Biochemist: The target is the aerobic-type carbon monoxide dehydrogenase small subunit (CoxS/CutS family) from Actinomycetota, possibly just one domain of it.

Target sequence: MTAEVAPHSNGAAPDPNDAPGADTIRLTLNGQRYEVAAPVGRTLVELLRNDLGFTGTKVACGEGHCGACTVQVDGKPTLSCITLAHTVDGAEVTTIEGLREHAMVDAFVRCDALQCGFCTPGQIVSATALVADNPQPSREEIRHAMAGNICRCGAYPKIEEAILTWRA

Starting nanobody, numbered sequentially: QVQLQESGGGLVQPGGSLRLSCAASGSTSNMKNMGWYRQTPGNQRELVATISNDGVLVYADSLKGRFTISRENAENTVYLQMNSLKPEDTAIYYCKYQQALPGDGSEDYWGQGTQVTVSS

This is the structural model for those sequences.
């Protein structure tokens, strides 16, 4: 009976020029399945923060330069601020909220690898993607995998130590 | 600073319908999203449906086609139309209001919850 409650201007009622489900995204986010009706230009970070309320993913530059917005899409680090939400239809998305029980979080705390905390969610997301396939990465492998994650607080040596010791 | 008043719950037979409403009052100028979550004993609250400030709709995939969220623009009120109700829909349904705060922060406000019971 929602037709009697006026749909908002967001397109809850289908536009005659849109195919059914044309704006619909189905994704698994942190192990839960969602169906989302979103505008074509919606970025993944907007979907996560504004529409789903998962605000652990941070936006700093907004242009793909700093890595603060990193999430995992099908296990791969992905810059959510320049990723269109429709491109992750059918994908498995992991944000920092889905990693709070991961040993990497404890390792970051143990190694004092967080300062202002703004870059930390993206750092942990990238680090957990690395160790999923390479549980004991070398320093060179860590530096390569983490090169896209800028930390303006200067915590790089502590981040590297956290990743080297994440199981300890 | 935001108070939520839920209503519309109750007892219904399988296959029946209910319409939940949630009215937000107080400092409601920076809404990011509003919506409905539900909780059964021993489990975490799960998302049912939300609507964002610019009208993006999110539904839990398991509920598709049976539940519809809508919003009254002028009154900061959201509704959840629940059709074809099943015994597994029995839960406490909570309204959530998410407010944007400066510095990429947010504040979540929750209603007291309304019981929905679908008798088998």
């Amino acid at each position: 009976m929602t037709a009697e409650v006026a749909p908002h201007s967001n397109g809850a009622a289908p536009d005659p020029n849109d195919a059914p489900g044309a704006d619909t995204i189905r994704l698994t986010l942190n192990g839960q399945r969602y169906e989302v009706a979103a505008p074509v230009g919606r970025t993944l970070v907007e979907l996560l923060r504004n529409d789903l309320g998962f605000t652990g993913t941070k936006v700093a530059c907004g242009e793909g330069h700093c890595g603060a917005c990193t999430v995992q899409v099908d296990g791969k680090p992905t810059l959510s601020c320049i990723t269109l939400a429709h491109t992750v239809d059918g994908a498995e998305v992991t944000t920092i909220e889905g990693l709070r029980e991961h040993a990497m979080v404890d390792a970051f705390v143990r190694c004092d690898a967080l300062q202002c905390g703004f870059c930390t969610p993206g750092q942990i997301v990238s680090a957990t993607a690395l160790v999923a396939d390479n549980p004991q990465p070398s320093r060179e492998e860590i530096r390569h995998a983490m090169a896209g994650n800028i930390c303006r607080c200067g915590a790089y040596p502590k981040i590297e130590e956290a990743i080297l010791t994440w199981r300890a | 600073q935001v108070q939520l008043q839920e209503s519309g719950g109750g007892l219904v037979q399988p296959g029946g319908s209910l319409r939940l409403s949630c009215a937000a009052s107080g400092s409601t100028s920076n809404m990011k999203n509003m919506g409905w979550y539900r909780q059964t004993p021993g489990n975490q609250r799960e998302l049912v449906a939300t609507i964002s400030n610019d009208g993006v709709l999110v539904y839990a995939d398991s509920l598709k086609g049976r539940f519809t969220i809508s919003r009254e623009n002028a009154e900061n009120t959201v509704y959840l139309q629940m059709n074809s109700l099943k015994p597994e829909d029995t839960a406490i349904y909570y309204c959530k209001y998410q407010q944007a705060l400066p510095g990429d922060g947010s504040e979540d406000y929750w209603g007291q919850g309304t019981q929905v019971t679908v008798s088998s």

Structural biologist: All the structures and binding changes we discuss are computed by a model, and none is measured.

Biochemist: What does G55S do in the nanobody's CDR2?

Structural biologist: It is predicted to be neutral. Neither glycine nor serine makes lasting contact with the target, so the small added side chain seems to have little to do. The starting design remains the template.

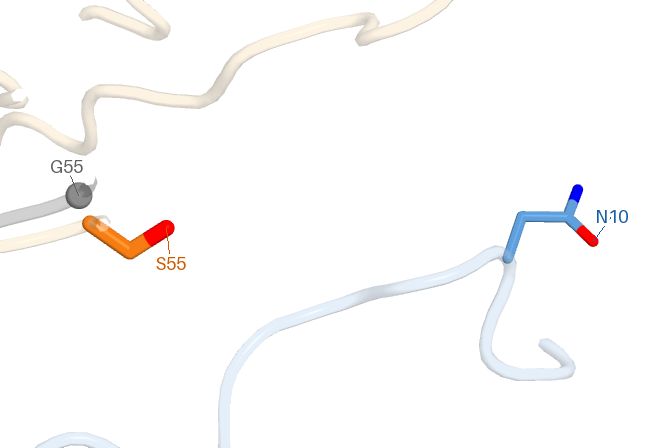
G55S near the target's Asn10, with the old side chain in gray, the new one in orange and target residues in blue. The close-ups each come from a single predicted structure, whose polar contacts are dashed; the text goes by what most predictions agree on, which may be fewer bonds.

Biochemist: And D104G, in CDR3?

Structural biologist: Predicted affinity is lower. The binder's Asp104 rests against the target's Arg49, forming a salt bridge and a backbone hydrogen bond. Glycine keeps none of this, and the pose shifts. Losing that hold on the arginine probably explains the drop, and Asp104 stays.

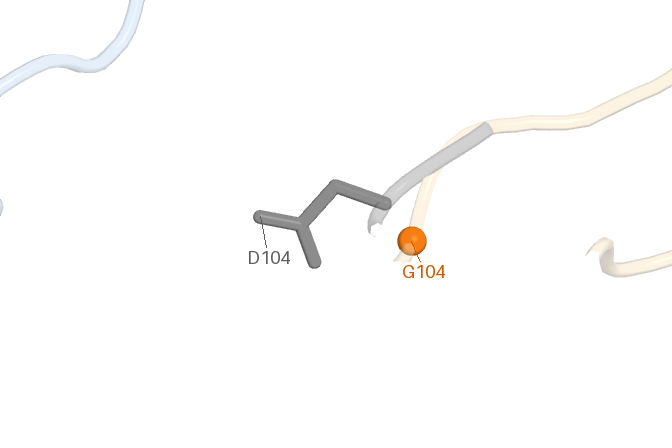
D104G, with the old binder laid onto the new pose and no target residue close enough to draw.

Biochemist: What about G105E, next door?

Structural biologist: It is predicted to boost binding, and this mutant becomes the template. Neither residue has a steady target contact, so there is no direct explanation. The pose does move, bringing the binder's framework Asp61 against the target's Tyr34, and the benefit may be indirect.

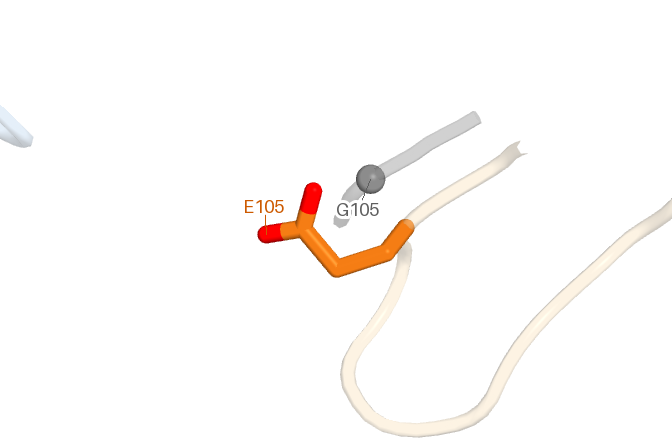
G105E, with no target residue close enough to draw.

Biochemist: How does V56N fare in CDR2?

Structural biologist: It is predicted to weaken binding sharply. The binder's Val56 lies against the target's Ala38 and Asp51, whereas with asparagine the model finds no reliable binding arrangement. Valine branches right beside the backbone, and an amide with a different shape and greater polarity may fit this spot poorly. The template is unchanged.

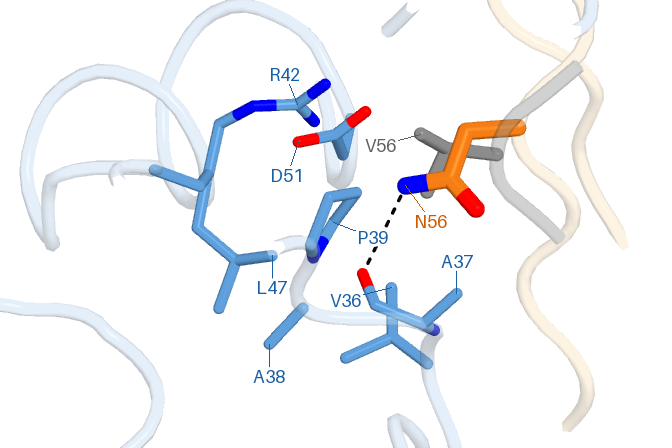
V56N among the target's Ala38, Pro39, Arg42 and Asp51.

Biochemist: What happens with K32I in CDR1?

Structural biologist: Predicted affinity is higher. The binder's Lys32 touches the target's Asn50 but also puts a positive charge near the target's Arg49. Isoleucine keeps the contact without the charge, which likely relieves repulsion. As the pose adjusts, the binder's Val56 trades the target's Ala38 for Pro39. Ile32 joins the template.

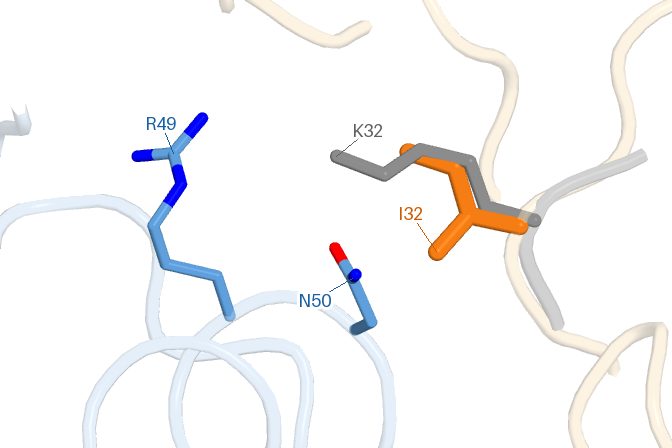
K32I beside the target's Arg49 and Asn50.

Biochemist: And T28I in CDR1 together with V56T?

Structural biologist: The pair is predicted to strengthen binding, and both are carried forward. Binder position 28 makes no steady contact before or after. Thr56 keeps valine's branched shape and its contacts with the target's Pro39 and Asp51, while also reaching Ala38 and hydrogen bonding to Arg42. In the shifted pose, the binder's Lys64 gains a salt bridge to the target's Glu35. Threonine has the more visible role, but this mutant cannot divide the credit.

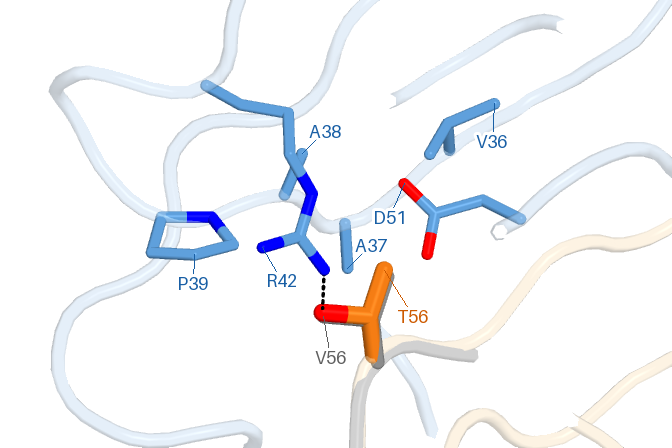
V56T near the target's Ala38, Pro39, Arg42 and Asp51, with the old binder laid onto the new pose.

Biochemist: What about Y59V in CDR2 with S106R in CDR3?

Structural biologist: Together they are predicted to be strongly deleterious, so neither is kept. In the template, the binder's Tyr59 pairs backbone to backbone with the target's Glu35, and Ser106 only grazes the target's Thr55. The mutant has no dependable pose. Removing the aromatic ring might unsettle that pairing, or the long, charged arginine might interfere.

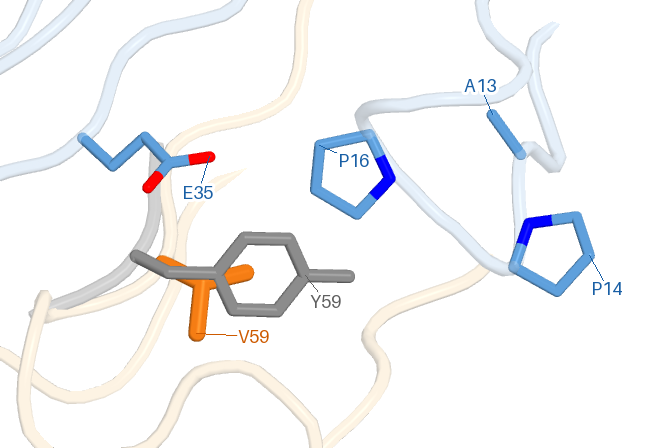
Y59V near the target's Pro14, Pro16 and Glu35, with the mutant laid onto the earlier design's pose.

Biochemist: Suppose S106R comes with I32P instead?

Structural biologist: That combination is predicted to diminish binding. Arg106 hydrogen bonds to the target's Asn50, but Pro32 loses isoleucine's contact with that same residue. The pose shifts and gains some polar contacts, yet the binder's Lys64 loses its salt bridge to the target's Glu35, and the binder's Gln98 its hydrogen bond to the target's Arg49 backbone. Either mutation could be responsible, and the template stands.

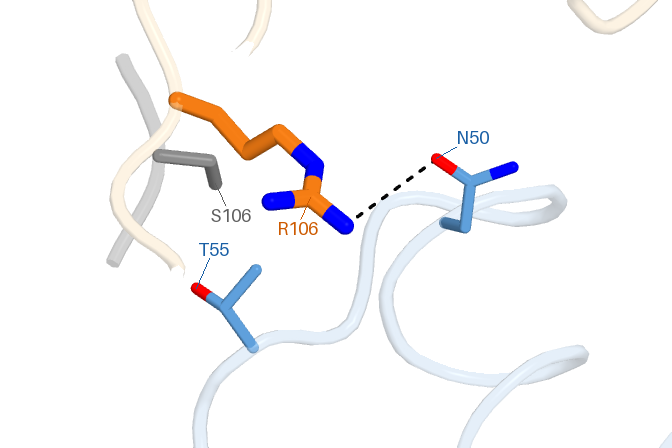
S106R beside the target's Asn50 and Thr55.

Biochemist: What does N33L do in CDR1?

Structural biologist: Predicted affinity is lower, so Asn33 stays. Its amide hydrogen bonds to the backbone of the target's Asn50, which a leucine side chain cannot do. Leucine leans on the target's Leu52 instead. Meanwhile the binder's Thr50 and Ser52 lose hydrogen bonds to the target's Asp51, and Thr56 loses its bond to the target's Arg42. New contacts from CDR3 apparently don't make up for that disrupted polar network.

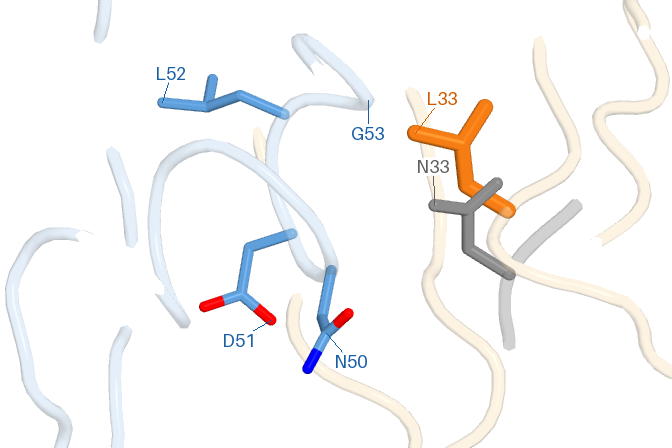
N33L beside the target's Asn50, Asp51, Leu52 and Gly53.

Biochemist: How about V58I in CDR2?

Structural biologist: It is predicted to diminish binding greatly, and it is set aside. The binder's Val58 nestles among the target's Tyr34, Val36, Asp51 and Leu52. Isoleucine adds just one carbon, yet no credible pose emerges. That suggests a snug site with little spare room.

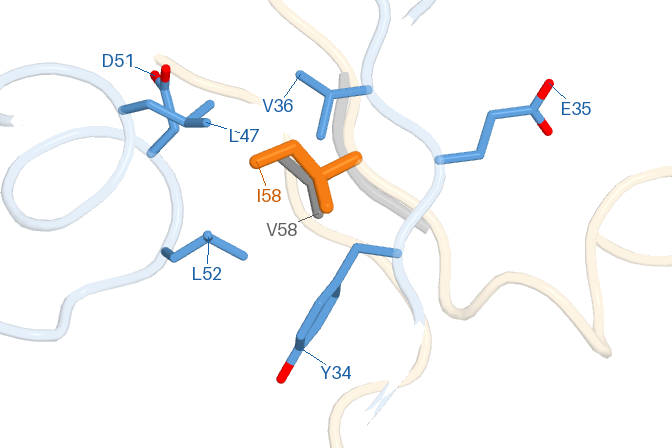
V58I among the target's Tyr34, Val36, Asp51 and Leu52.

Biochemist: And V58E at the same position?

Structural biologist: Predicted affinity is far lower here too, again without a reliable pose. Glutamate is longer than valine and would bring a negative charge into mostly hydrophobic surroundings, next to the target's Asp51. Both replacements fit the idea that this site needs something small and nonpolar. Val58 stays.

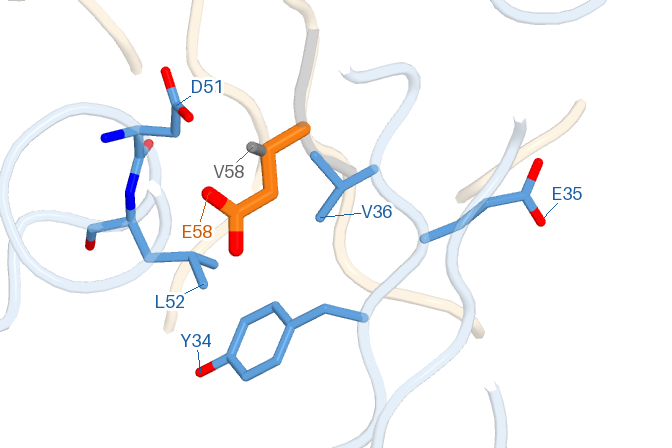
V58E among the target's Tyr34, Val36, Asp51 and Leu52, with the mutant laid onto the earlier design's pose.

Biochemist: What comes of Y59K with E105T?

Structural biologist: They are predicted to weaken binding. Lys59 preserves the backbone pairing with the target's Glu35 and also lies against that residue. But the pose shifts, and the binder's Lys64 loses its contact and salt bridge with Glu35, perhaps displaced by the new lysine. Thr105 also gives up glutamate's faint contact with the target's Arg49. The two effects can't be separated, and neither mutation is retained.

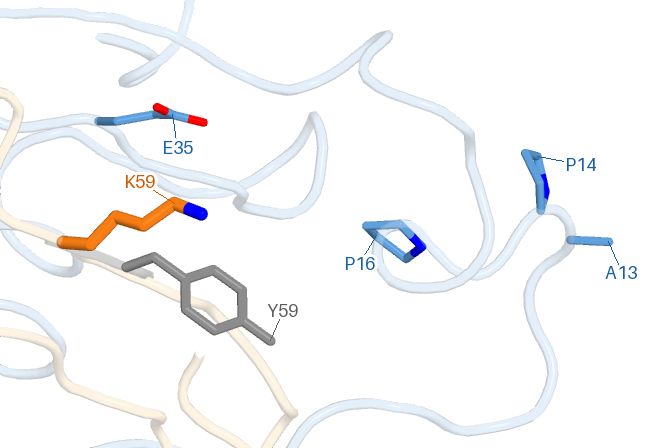
Y59K near the target's Pro14, Pro16 and Glu35.

Biochemist: And T56V combined with Q98L in CDR3?

Structural biologist: That is predicted to be neutral, leaving the template as it is. Val56 still touches the target's Pro39 and Asp51 but loses Ala38 and the hydrogen bond to Arg42. Leu98 exchanges glutamine's bond to the target's Arg49 backbone for packing against the target's Thr55. The mutations may offset each other, or each may matter little. Either way, those hydrogen bonds look dispensable in this combination.

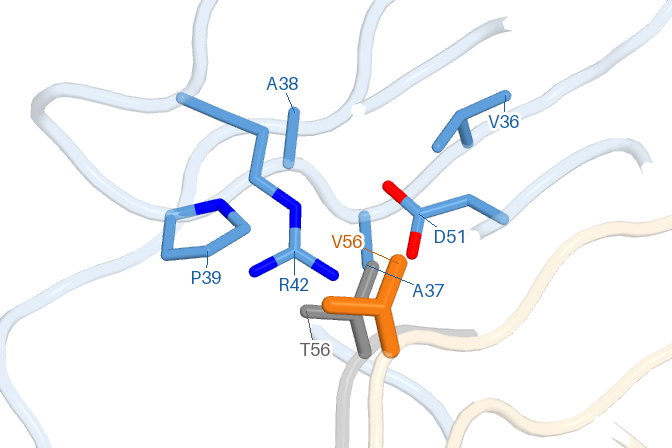
T56V near the target's Ala38, Pro39, Arg42 and Asp51.

Biochemist: What about D54W and L57P, both in CDR2?

Structural biologist: Predicted affinity is much lower, with no convincing pose, so both are dropped. In the template, the binder's Asp54 forms a salt bridge with the target's Arg42, and Leu57 pairs with the backbone of the target's Ala37. Tryptophan removes the charge and adds bulk, while proline constrains the backbone. Either could disrupt this region.

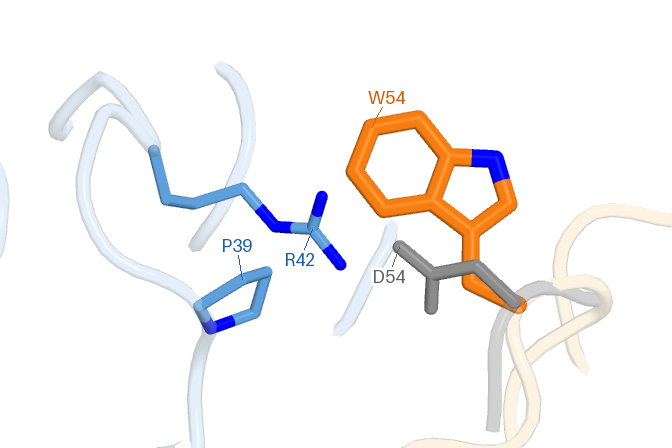
D54W near the target's Pro39 and Arg42, with the mutant laid onto the earlier design's pose.

Biochemist: What does L57P do alone?

Structural biologist: It is predicted to be strongly deleterious by itself, so the previous result says little about tryptophan. Pro57 keeps a backbone hydrogen bond with the target's Ala37 and even packs against it. Further along, the binder's Asp61 loses contact with the target's Tyr34, and Lys64 loses its salt bridge to the target's Glu35, while CDR3 contacts rearrange. Proline's rigid ring may distort the pairing strand, though the contacts don't fully explain so large a drop. Leu57 stays.

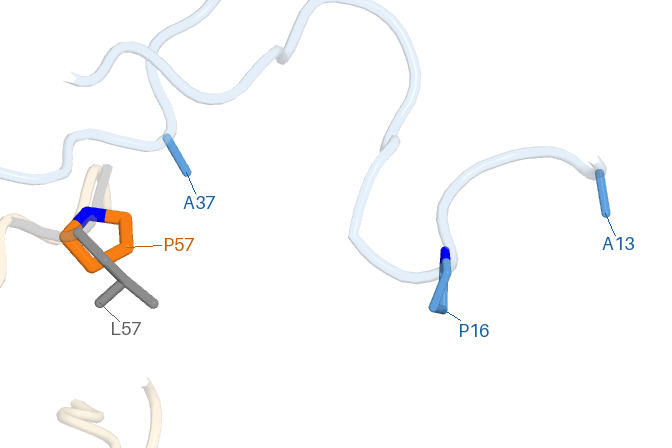
L57P near the target's Ala13, Pro16 and Ala37.

Biochemist: And S52Q with D54E, also in CDR2?

Structural biologist: The pair is predicted to weaken binding severely, and the model cannot place the mutant with confidence. The binder's Ser52 hydrogen bonds to the target's Asp51 and Asn50 backbone, while Asp54 pairs with the target's Arg42. Both replacements remain polar, and glutamate keeps the charge, but both are longer. Extra length at either position may spoil the geometry, so the template keeps the shorter residues.

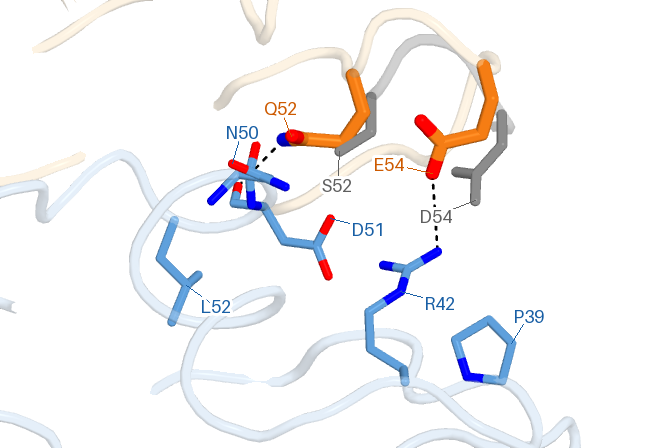
S52Q and D54E near the target's Arg42, Asn50 and Asp51.

Biochemist: Which design comes out best overall?

Structural biologist: The template carrying T28I, K32I, V56T and G105E. Its predicted affinity is much higher than the starting design's, although the modelled interface is only moderately confident.

Final sequence: QVQLQESGGGLVQPGGSLRLSCAASGSISNMINMGWYRQTPGNQRELVATISNDGTLVYADSLKGRFTISRENAENTVYLQMNSLKPEDTAIYYCKYQQALPGDESEDYWGQGTQVTVSS

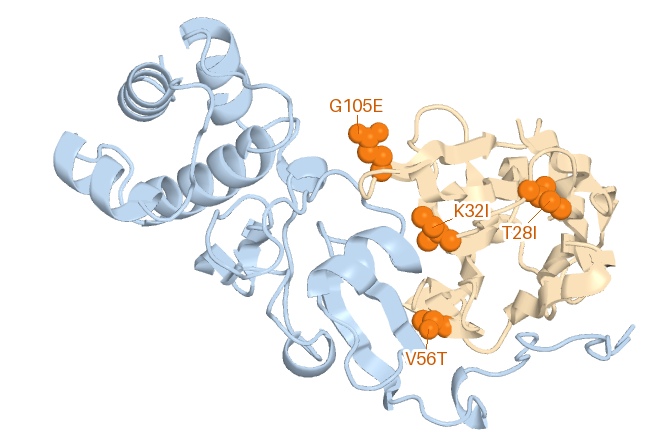
The whole final complex, with the target in pale blue, the binder in pale orange and side chains that differ from the start as orange spheres.

Biochemist: So what does this target want from a binder?

Structural biologist: The predictions favor a closely fitted CDR2. Binder positions 57, 59 and 61 pair with the backbone of the target's Ala37, Glu35 and Arg33, supported by a salt bridge from the binder's Lys64 to Glu35. Between them, binder position 58 needs a compact hydrophobic residue, with valine favored against the target's Tyr34, Val36 and Leu52. Position 56 suits a small branched side chain, threonine or valine.

Around the target's Arg42, Asn50 and Asp51, the favored designs keep short polar residues: the binder's Asn33, Thr50, Ser52 and Asp54. Near the target's Arg49, the predictions prefer the binder's Asp104 and an uncharged isoleucine at 32. They also favor glutamate at 105, for less clear reasons.

They argue against proline at binder position 57, extra bulk or charge at 58, asparagine at 56, leucine at 33, lysine at 32 and glycine at 104. Replacing Tyr59, lengthening 52 and 54, or introducing Pro32 or Arg106 also looks risky, though that evidence comes only from paired mutations.